Client: Which surface does this minibinder cover on its target, the DUF952 domain-containing protein from Bacillota?

Consultant: A patch of loops, short helical stretches and strands, mixing aromatic and charged side chains. Structures and outcomes alike are computed here, so every binding verdict is a prediction, not a measurement.

Client: Here is the target: MLILHCIKEKLYEEMREDRYFGKVLLKNNPFIHCSSIEYFWRVSPHFDNEKEKLVLLVIDTDNLDVPVKWEDLEGCGREYPHIYGLVKMEAIKNVLPYLKKEDGTWIKNEELKHIADK

And the starting binder, our first incumbent: SVEEQWARIRRLQRRVRELRAQIAAARGRDPERVARLEAELRRVRRERRRVYLLLPGPNIYYGGPDDDATEEERREYEELLRERRRRARRQ

Folding the sequences together gives this model.
Amino acid sequence: MLILHCIKEKLYEEMREDRYFGKVLLKNNPFIHCSSIEYFWRVSPHFDNEKEKLVLLVIDTDNLDVPVKWEDLEGCGREYPHIYGLVKMEAIKNVLPYLKKEDGTWIKNEELKHIADK
Amino acid sequence: SVEEQWARIRRLQRRVRELRAQIAAARGRDPERVARLEAELRRVRRERRRVYLLLPGPNIYYGGPDDDATEEERREYEELLRERRRRARRQ
């Protein structure tokens, strides 16, 4: 199953040489926050005013060696995938540019449009 | 500290579960109690969201307003996003 994580391009590039991604993401959290492709449009407003370049990591959960838990920790009625550990670089199947309109809002990548927003 | 913030998040999540169970038990029997519990649930959920959104670092909370969020609730969420940006240092 494919899930998404958005991160600054610069921060991703700093970690690319490691066999595992996400050490800095786990420093202050017990897991890495992700979204299903269907729900990412609900998450994208977090990034509307980010001026640094962002990327979307497309992660295949079948290639992870740590648990993925689908949890609704906020109680919003939706579950989000949480990766409880480091991400093997092999699990990152694609690194997409985070595309923005002039007003800063996310443009869904063509590679993702076959999965409808919910 | 971050450890204290995560302890607070876990306590608030436990409180959410307790409130939901109490609401389920009271529904259809005690509408005044249900109203009080739902108000408390909204307060607890707001506090948990605030703690989540204001955690430092690049691993931000993923979520958003409920599908049936009021305009006031959506505005509160946007204000939290602005507060988070203020706390993030820009060179």

Does lysine in place of Leu55, a binder loop residue grazing target Asn29, sacrifice binding strength?

Consultant: Yes, predicted strength is sacrificed. The lysine hydrogen-bonds to the backbone of target Asn28, but such an exposed bond may repay little.

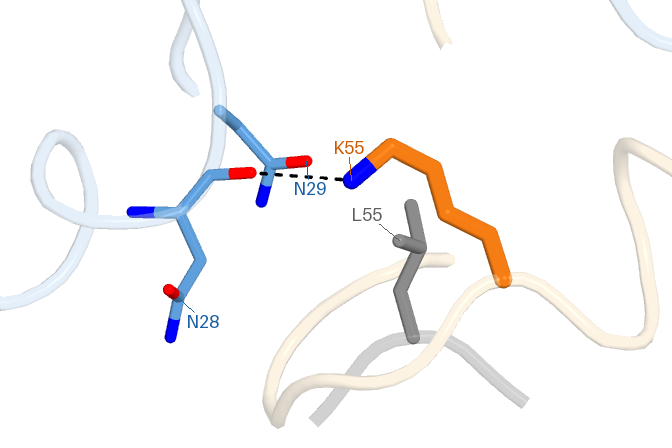
Lysine in place of Leu55 near target Asn28 and Asn29, with the old side chain gray, the new orange and target residues blue. In every panel, a dashed line is a polar contact in that particular model; only those that persist from model to model count as bonds in the text.

Client: Binder loop residue Asp66 rests on target Cys76. Give me a call on isoleucine there: keep, cut, or indifferent?

Consultant: Cut; modelled binding worsens. Isoleucine finds no lasting contact, so it probably leaves a greasy group exposed for no return.

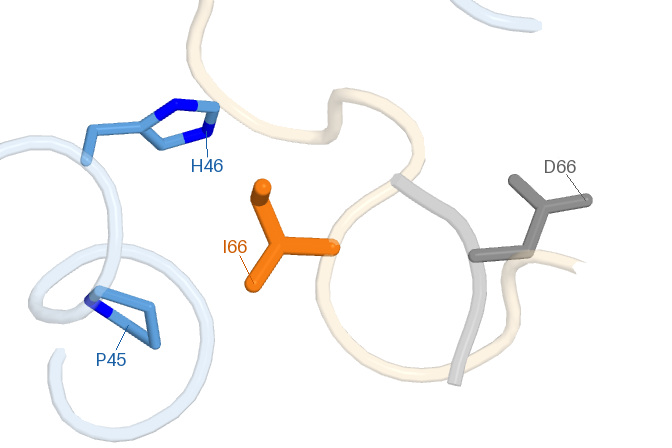
Isoleucine in place of Asp66, with target Pro45 and His46, the old binder overlaid on the new pose.

Client: Next come leucine in place of Arg48, proline in place of Asn59 and tyrosine in place of Ile60. On the target, Arg48 bonds to the Leu73 and Glu74 backbone, Asn59 to that of Leu25, Phe31 and His33, and Ile60 touches His46. Would this be a gain or a loss?

Consultant: A large predicted loss, with no reliable binding pose. Leucine and proline cannot donate those hydrogen bonds, but no single mutation can be blamed.

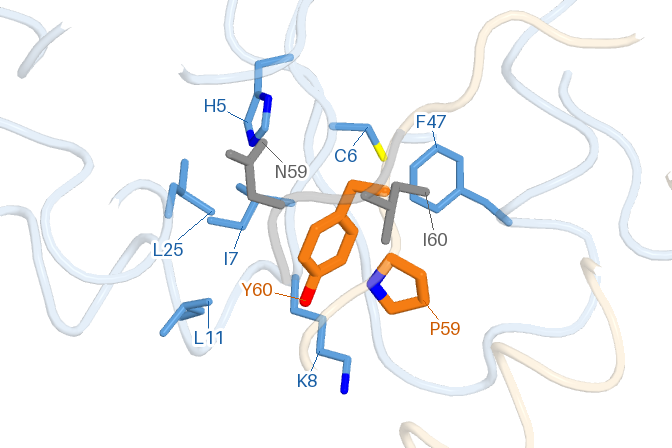
Proline in place of Asn59 and tyrosine in place of Ile60, overlaid on the earlier pose near target Lys8, Leu25 and Phe47.

Client: Take glutamine in place of Arg20, glutamate in place of Pro58 and proline in place of Asp67. Arg20 bonds to target Gly75, Pro58 sits against Leu11, Val24 and Leu25, and Asp67 pairs with Arg42 and Arg78. Might this variant bind more poorly?

Consultant: No; predicted binding is similar, and the incumbent stays. Gln20 loses contact, the Glu58 backbone bonds to target His46, and Pro67 leans on Arg42. Binder Asp66 now pairs with target Arg78, perhaps offsetting the lost salt bridges.

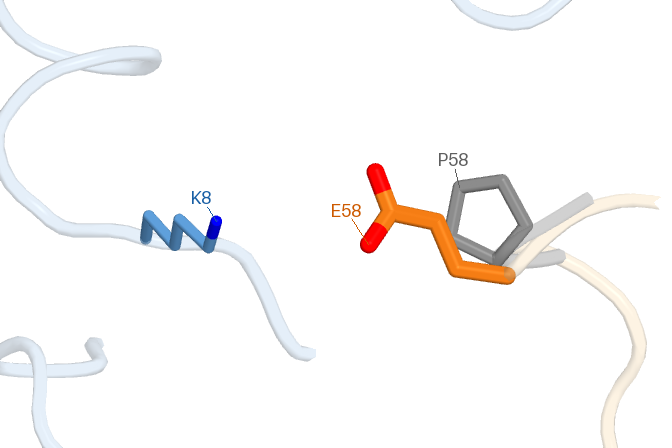
Glutamate in place of Pro58 near target Lys8, the old binder overlaid on the new pose.

Client: Tyr61, in the binder's loop, lies against target His33 and hydrogen-bonds to Glu74. Does glutamate in its place sacrifice strength?

Consultant: Yes, the prediction is weaker. Glutamate still touches His33 but loses Glu74, plausibly because the acids repel.

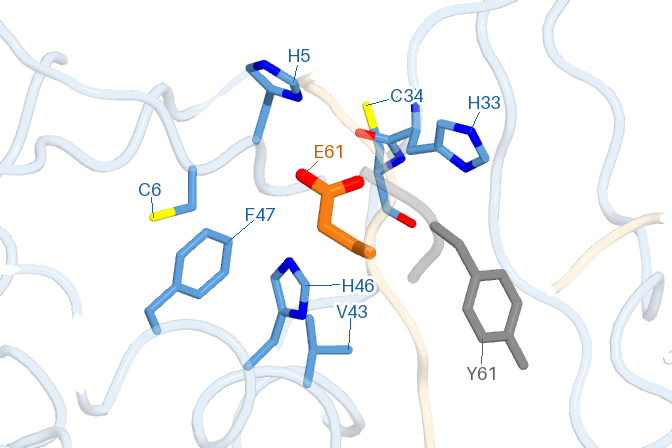
Glutamate in place of Tyr61, with target His33, Val43 and His46.

Client: What is your call on aspartate in place of Asn59, which bonds to the backbone of target Leu25, Phe31 and His33?

Consultant: Keep; predicted binding improves, making this the incumbent. Asp59 bonds through its own backbone to target His33, and the binder's Pro58 backbone gains a bond to target His46. The loop may settle better, though the contacts don't fully explain the gain.

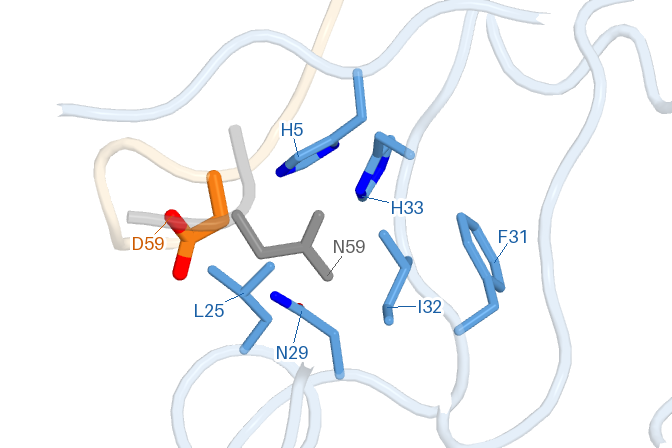
Aspartate in place of Asn59, with target Leu25, Asn29, Phe31 and His33.

Client: Binder loop residue Arg27 has no lasting hold on the target. Would glutamate in its place be a gain or a loss?

Consultant: A large computed loss. Glu27 makes no contact either, yet the binder's Pro58 and Asp59 lose their backbone bonds to the target. Charge reversal might act indirectly, but the contacts leave the cause open.

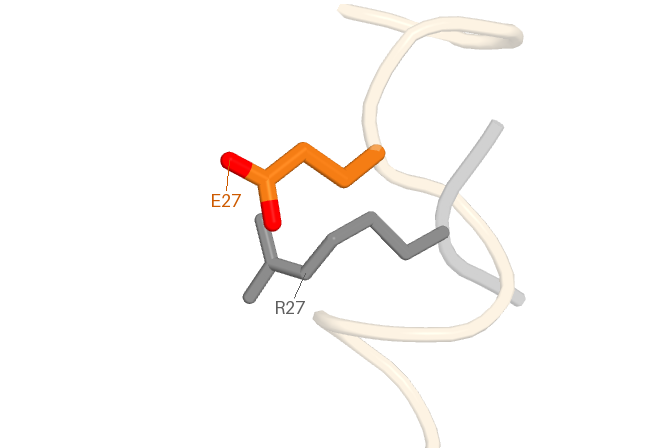
Glutamate in place of Arg27, with no target residue close enough to draw.

Client: Consider glutamine in place of Tyr52, histidine in place of Ile60 and aspartate in place of Gly63. Tyr52 bonds to target His33 and covers Leu73 and Glu74, Ile60 brushes Asn29, His33 and His46, and the Gly63 backbone bonds to Glu74 and Arg78. Should we expect poorer binding?

Consultant: Yes, far poorer, and no dependable pose emerges. Losing the tyrosine ring or crowding an acid beside target Glu74 could each contribute.

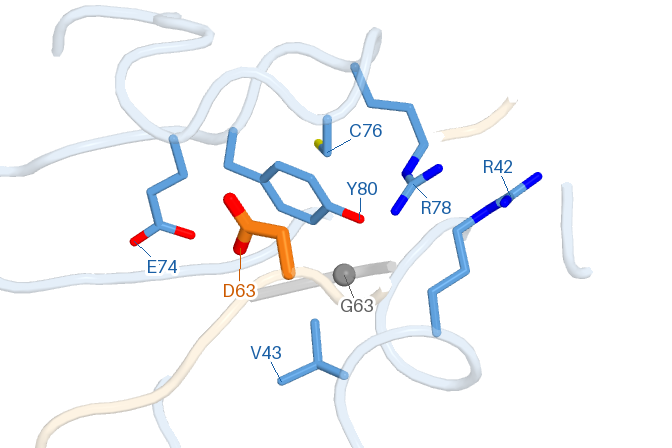
Aspartate in place of Gly63, with target Arg42, Glu74 and Arg78.

Client: Now leucine in place of Gln5, serine in place of Val16 and methionine in place of Asp66. The first two, on the binder's first helix, have no steady contacts; Asp66 touches target Cys76. Is strength sacrificed?

Consultant: No, predicted strength improves, and this becomes the incumbent. The pose shifts: Met66 lies on target His46, Ser16 skims Gly75, Leu5 stays clear, and binder Arg20 bonds to the Gly75 and Cys76 backbone. Flexible methionine may reach where branched isoleucine cannot, but the credit belongs to the set.

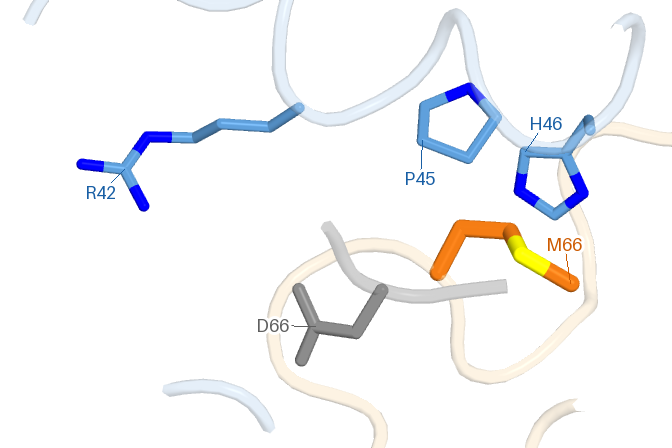
Methionine in place of Asp66, with target Arg42, Pro45 and His46, the old binder overlaid on the new pose.

Client: Keep, cut or indifferent on glutamine in place of Tyr62, arginine in place of Met66 and glutamate in place of Asp67? Tyr62 nestles among target His5, Cys6, His33, Val43 and Phe47, bonding to the Cys6 backbone. Met66 touches His46, and Asp67 pairs with Arg42 and Arg78.

Consultant: Cut; modelled binding worsens sharply. In a shifted pose, Glu67 keeps the salt bridges and Arg66 reaches target Gly75 and Cys76, but Gln62 makes only glancing contacts. The vacated pocket is my main suspect, though it isn't isolated here.

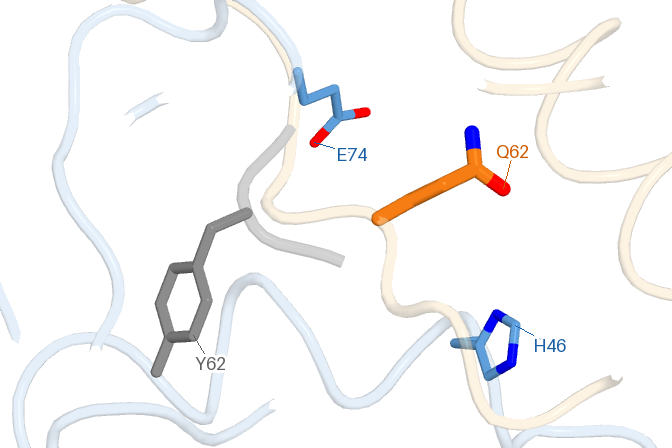
Glutamine in place of Tyr62, with target His46 and Glu74, the old binder overlaid on the new pose.

Client: Ile9, on the binder's first helix, just brushes target Leu73. Would leucine in its place be a gain or a loss?

Consultant: A large predicted loss, leaving no trustworthy pose. So faint a contact doesn't explain that; isoleucine's shape may matter to the binder's own packing.

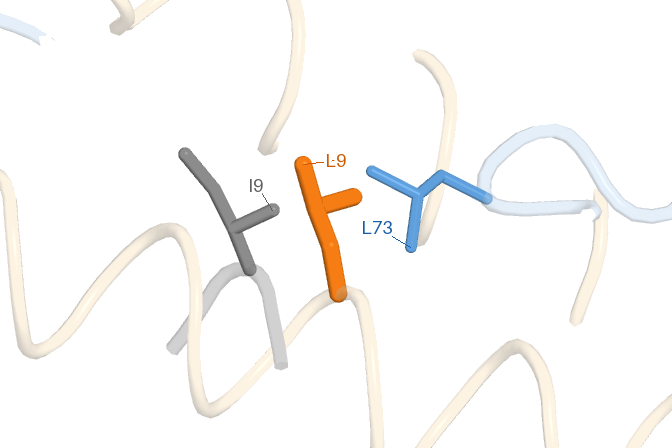
Leucine in place of Ile9, beside target Leu73.

Client: Might tryptophan in place of Tyr62, which fills that pocket by target Cys6 and His33, bind more poorly?

Consultant: Yes, much poorer binding is expected. Trp62 only skims target Val43, His46 and Glu74. The pose moves, and binder Tyr61 takes over the Cys6 bond without rescuing the design. The pocket seems to favor tyrosine's size and hydroxyl.

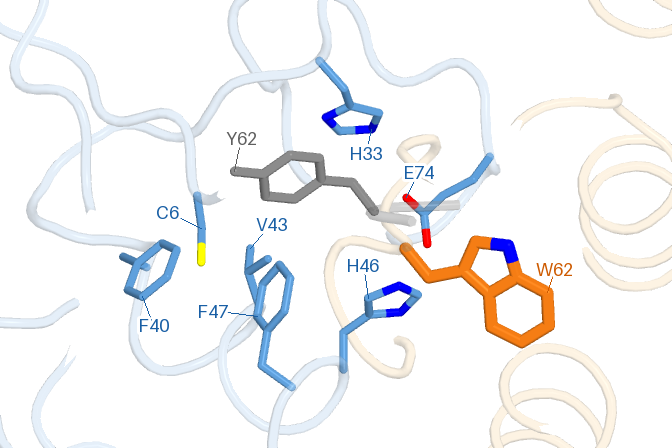
Tryptophan in place of Tyr62, with target Cys6, His33, Val43, His46 and Glu74.

Client: Arg45, on the binder's second helix, bonds to the target's Glu74 backbone and lies along Gly75 and Cys76. Does isoleucine in its place sacrifice strength?

Consultant: Yes, computed strength falls. Ile45 holds no contact, probably lacking both the reach and the hydrogen-bond donors this exposed backbone suits.

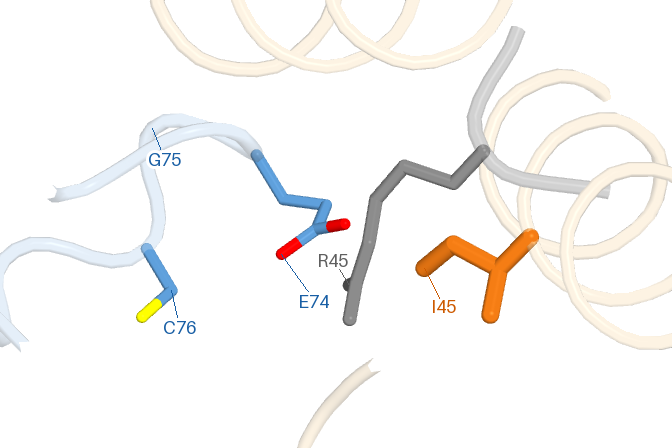
Isoleucine in place of Arg45, with target Glu74, Gly75 and Cys76.

Client: Your call on isoleucine in place of Arg10, arginine in place of Ile60 and leucine in place of Glu78? Arg10 pairs with target Glu71 and bonds to Tyr84, Ile60 sits against Lys8, Phe47 and Glu50, and Glu78 grazes Asn49.

Consultant: Cut; predicted binding is far worse, with no convincing pose. Removing a salt bridge and putting positive charge beside target Lys8 are both plausible causes.

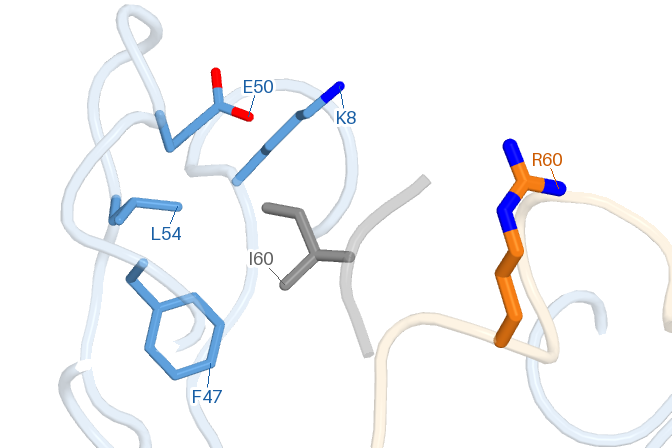
Arginine in place of Ile60, overlaid on the earlier pose near target Lys8, Phe47 and Glu50.

Client: Trp6, on the binder's first helix, bonds to the target's Asn28 backbone and covers Asn29, Pro30 and Phe31. Is tyrosine in its place a gain or a loss?

Consultant: A large loss in the prediction. Tyr6 still touches Pro30 and Phe31 but bonds to Asn29 instead, and binder Arg45 lets go of target Glu74. Tryptophan's broader ring and its nitrogen probably set the helix's position.

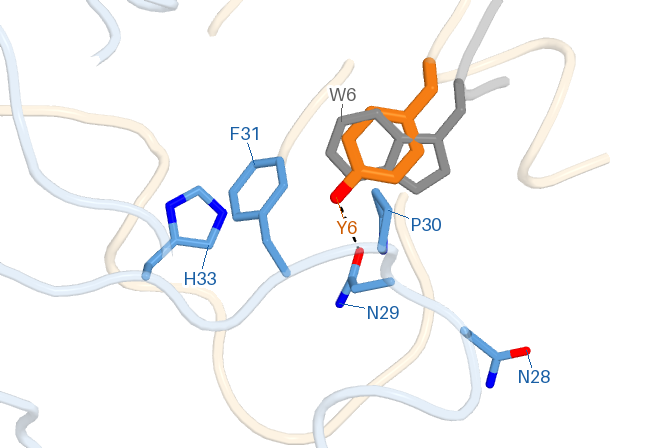
Tyrosine in place of Trp6, with target Asn28, Asn29, Pro30 and Phe31.

Client: Take glutamate in place of Tyr61, phenylalanine in place of Tyr62 and glutamate in place of Asp67. Tyr61 now only brushes target His46 and Phe47, Tyr62 bonds to Cys6, and Asp67 pairs with Arg42 and Arg78. Might this bind more poorly?

Consultant: Yes, far poorer binding is expected. The pose shifts, Glu61 loses contact, and Glu67 turns to target His33, Tyr80 and His82. Phe62 touches target Cys6, Lys8 and Phe47 without the hydrogen bond. The missing hydroxyl may matter, but glutamate at 61 also hurt on its own earlier.

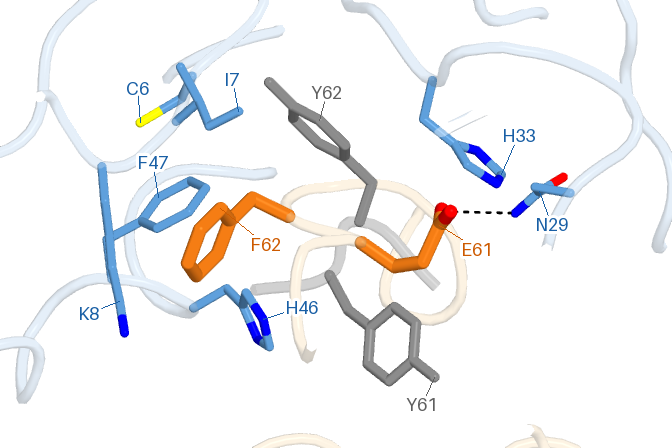
Phenylalanine in place of Tyr62 and glutamate in place of Tyr61, with target Cys6, Lys8, His33 and Phe47.

Client: Which design is best overall?

Consultant: The incumbent carrying Leu5, Ser16, Asp59 and Met66. It is predicted to bind far better than the start, with a confidently modelled interface: SVEELWARIRRLQRRSRELRAQIAAARGRDPERVARLEAELRRVRRERRRVYLLLPGPDIYYGGPMDDATEEERREYEELLRERRRRARRQ

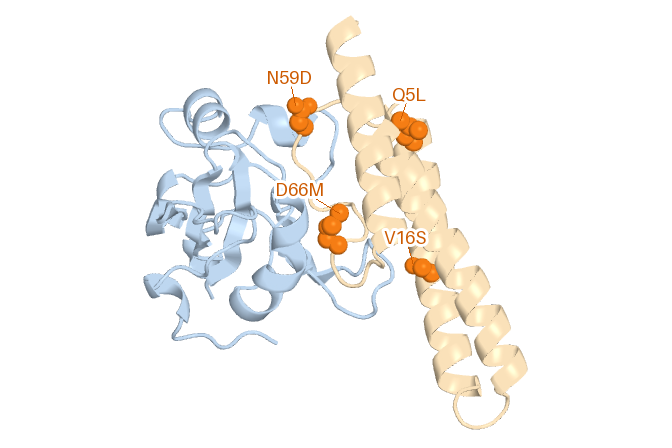
The final complex, target pale blue and binder pale orange, with side chains that differ from the start as orange spheres.

Client: So what does this target want from a binder?

Consultant: The predictions favor tyrosine at binder position 62, in the pocket by target Cys6 and His33, and tryptophan at 6, across target Asn28 to Phe31. They favor arginine at 45 along the target's Leu73 to Cys76 loop, which Arg20 and Arg48 also grip. Aspartate suits 59, ending up paired with target Lys8.

Binder Arg10 meets target Glu71, Asp67 meets Arg42 and Arg78, and Tyr52, Ile60 and Met66 supply packing, though these residues' value is judged only from combined mutations.

The predictions argue against other aromatics at 6 or 62, glutamate at 61, lysine at 55, and isoleucine at 45 or 66. They also favor leaving Ile9 and Arg27 alone, however little those residues touch the target.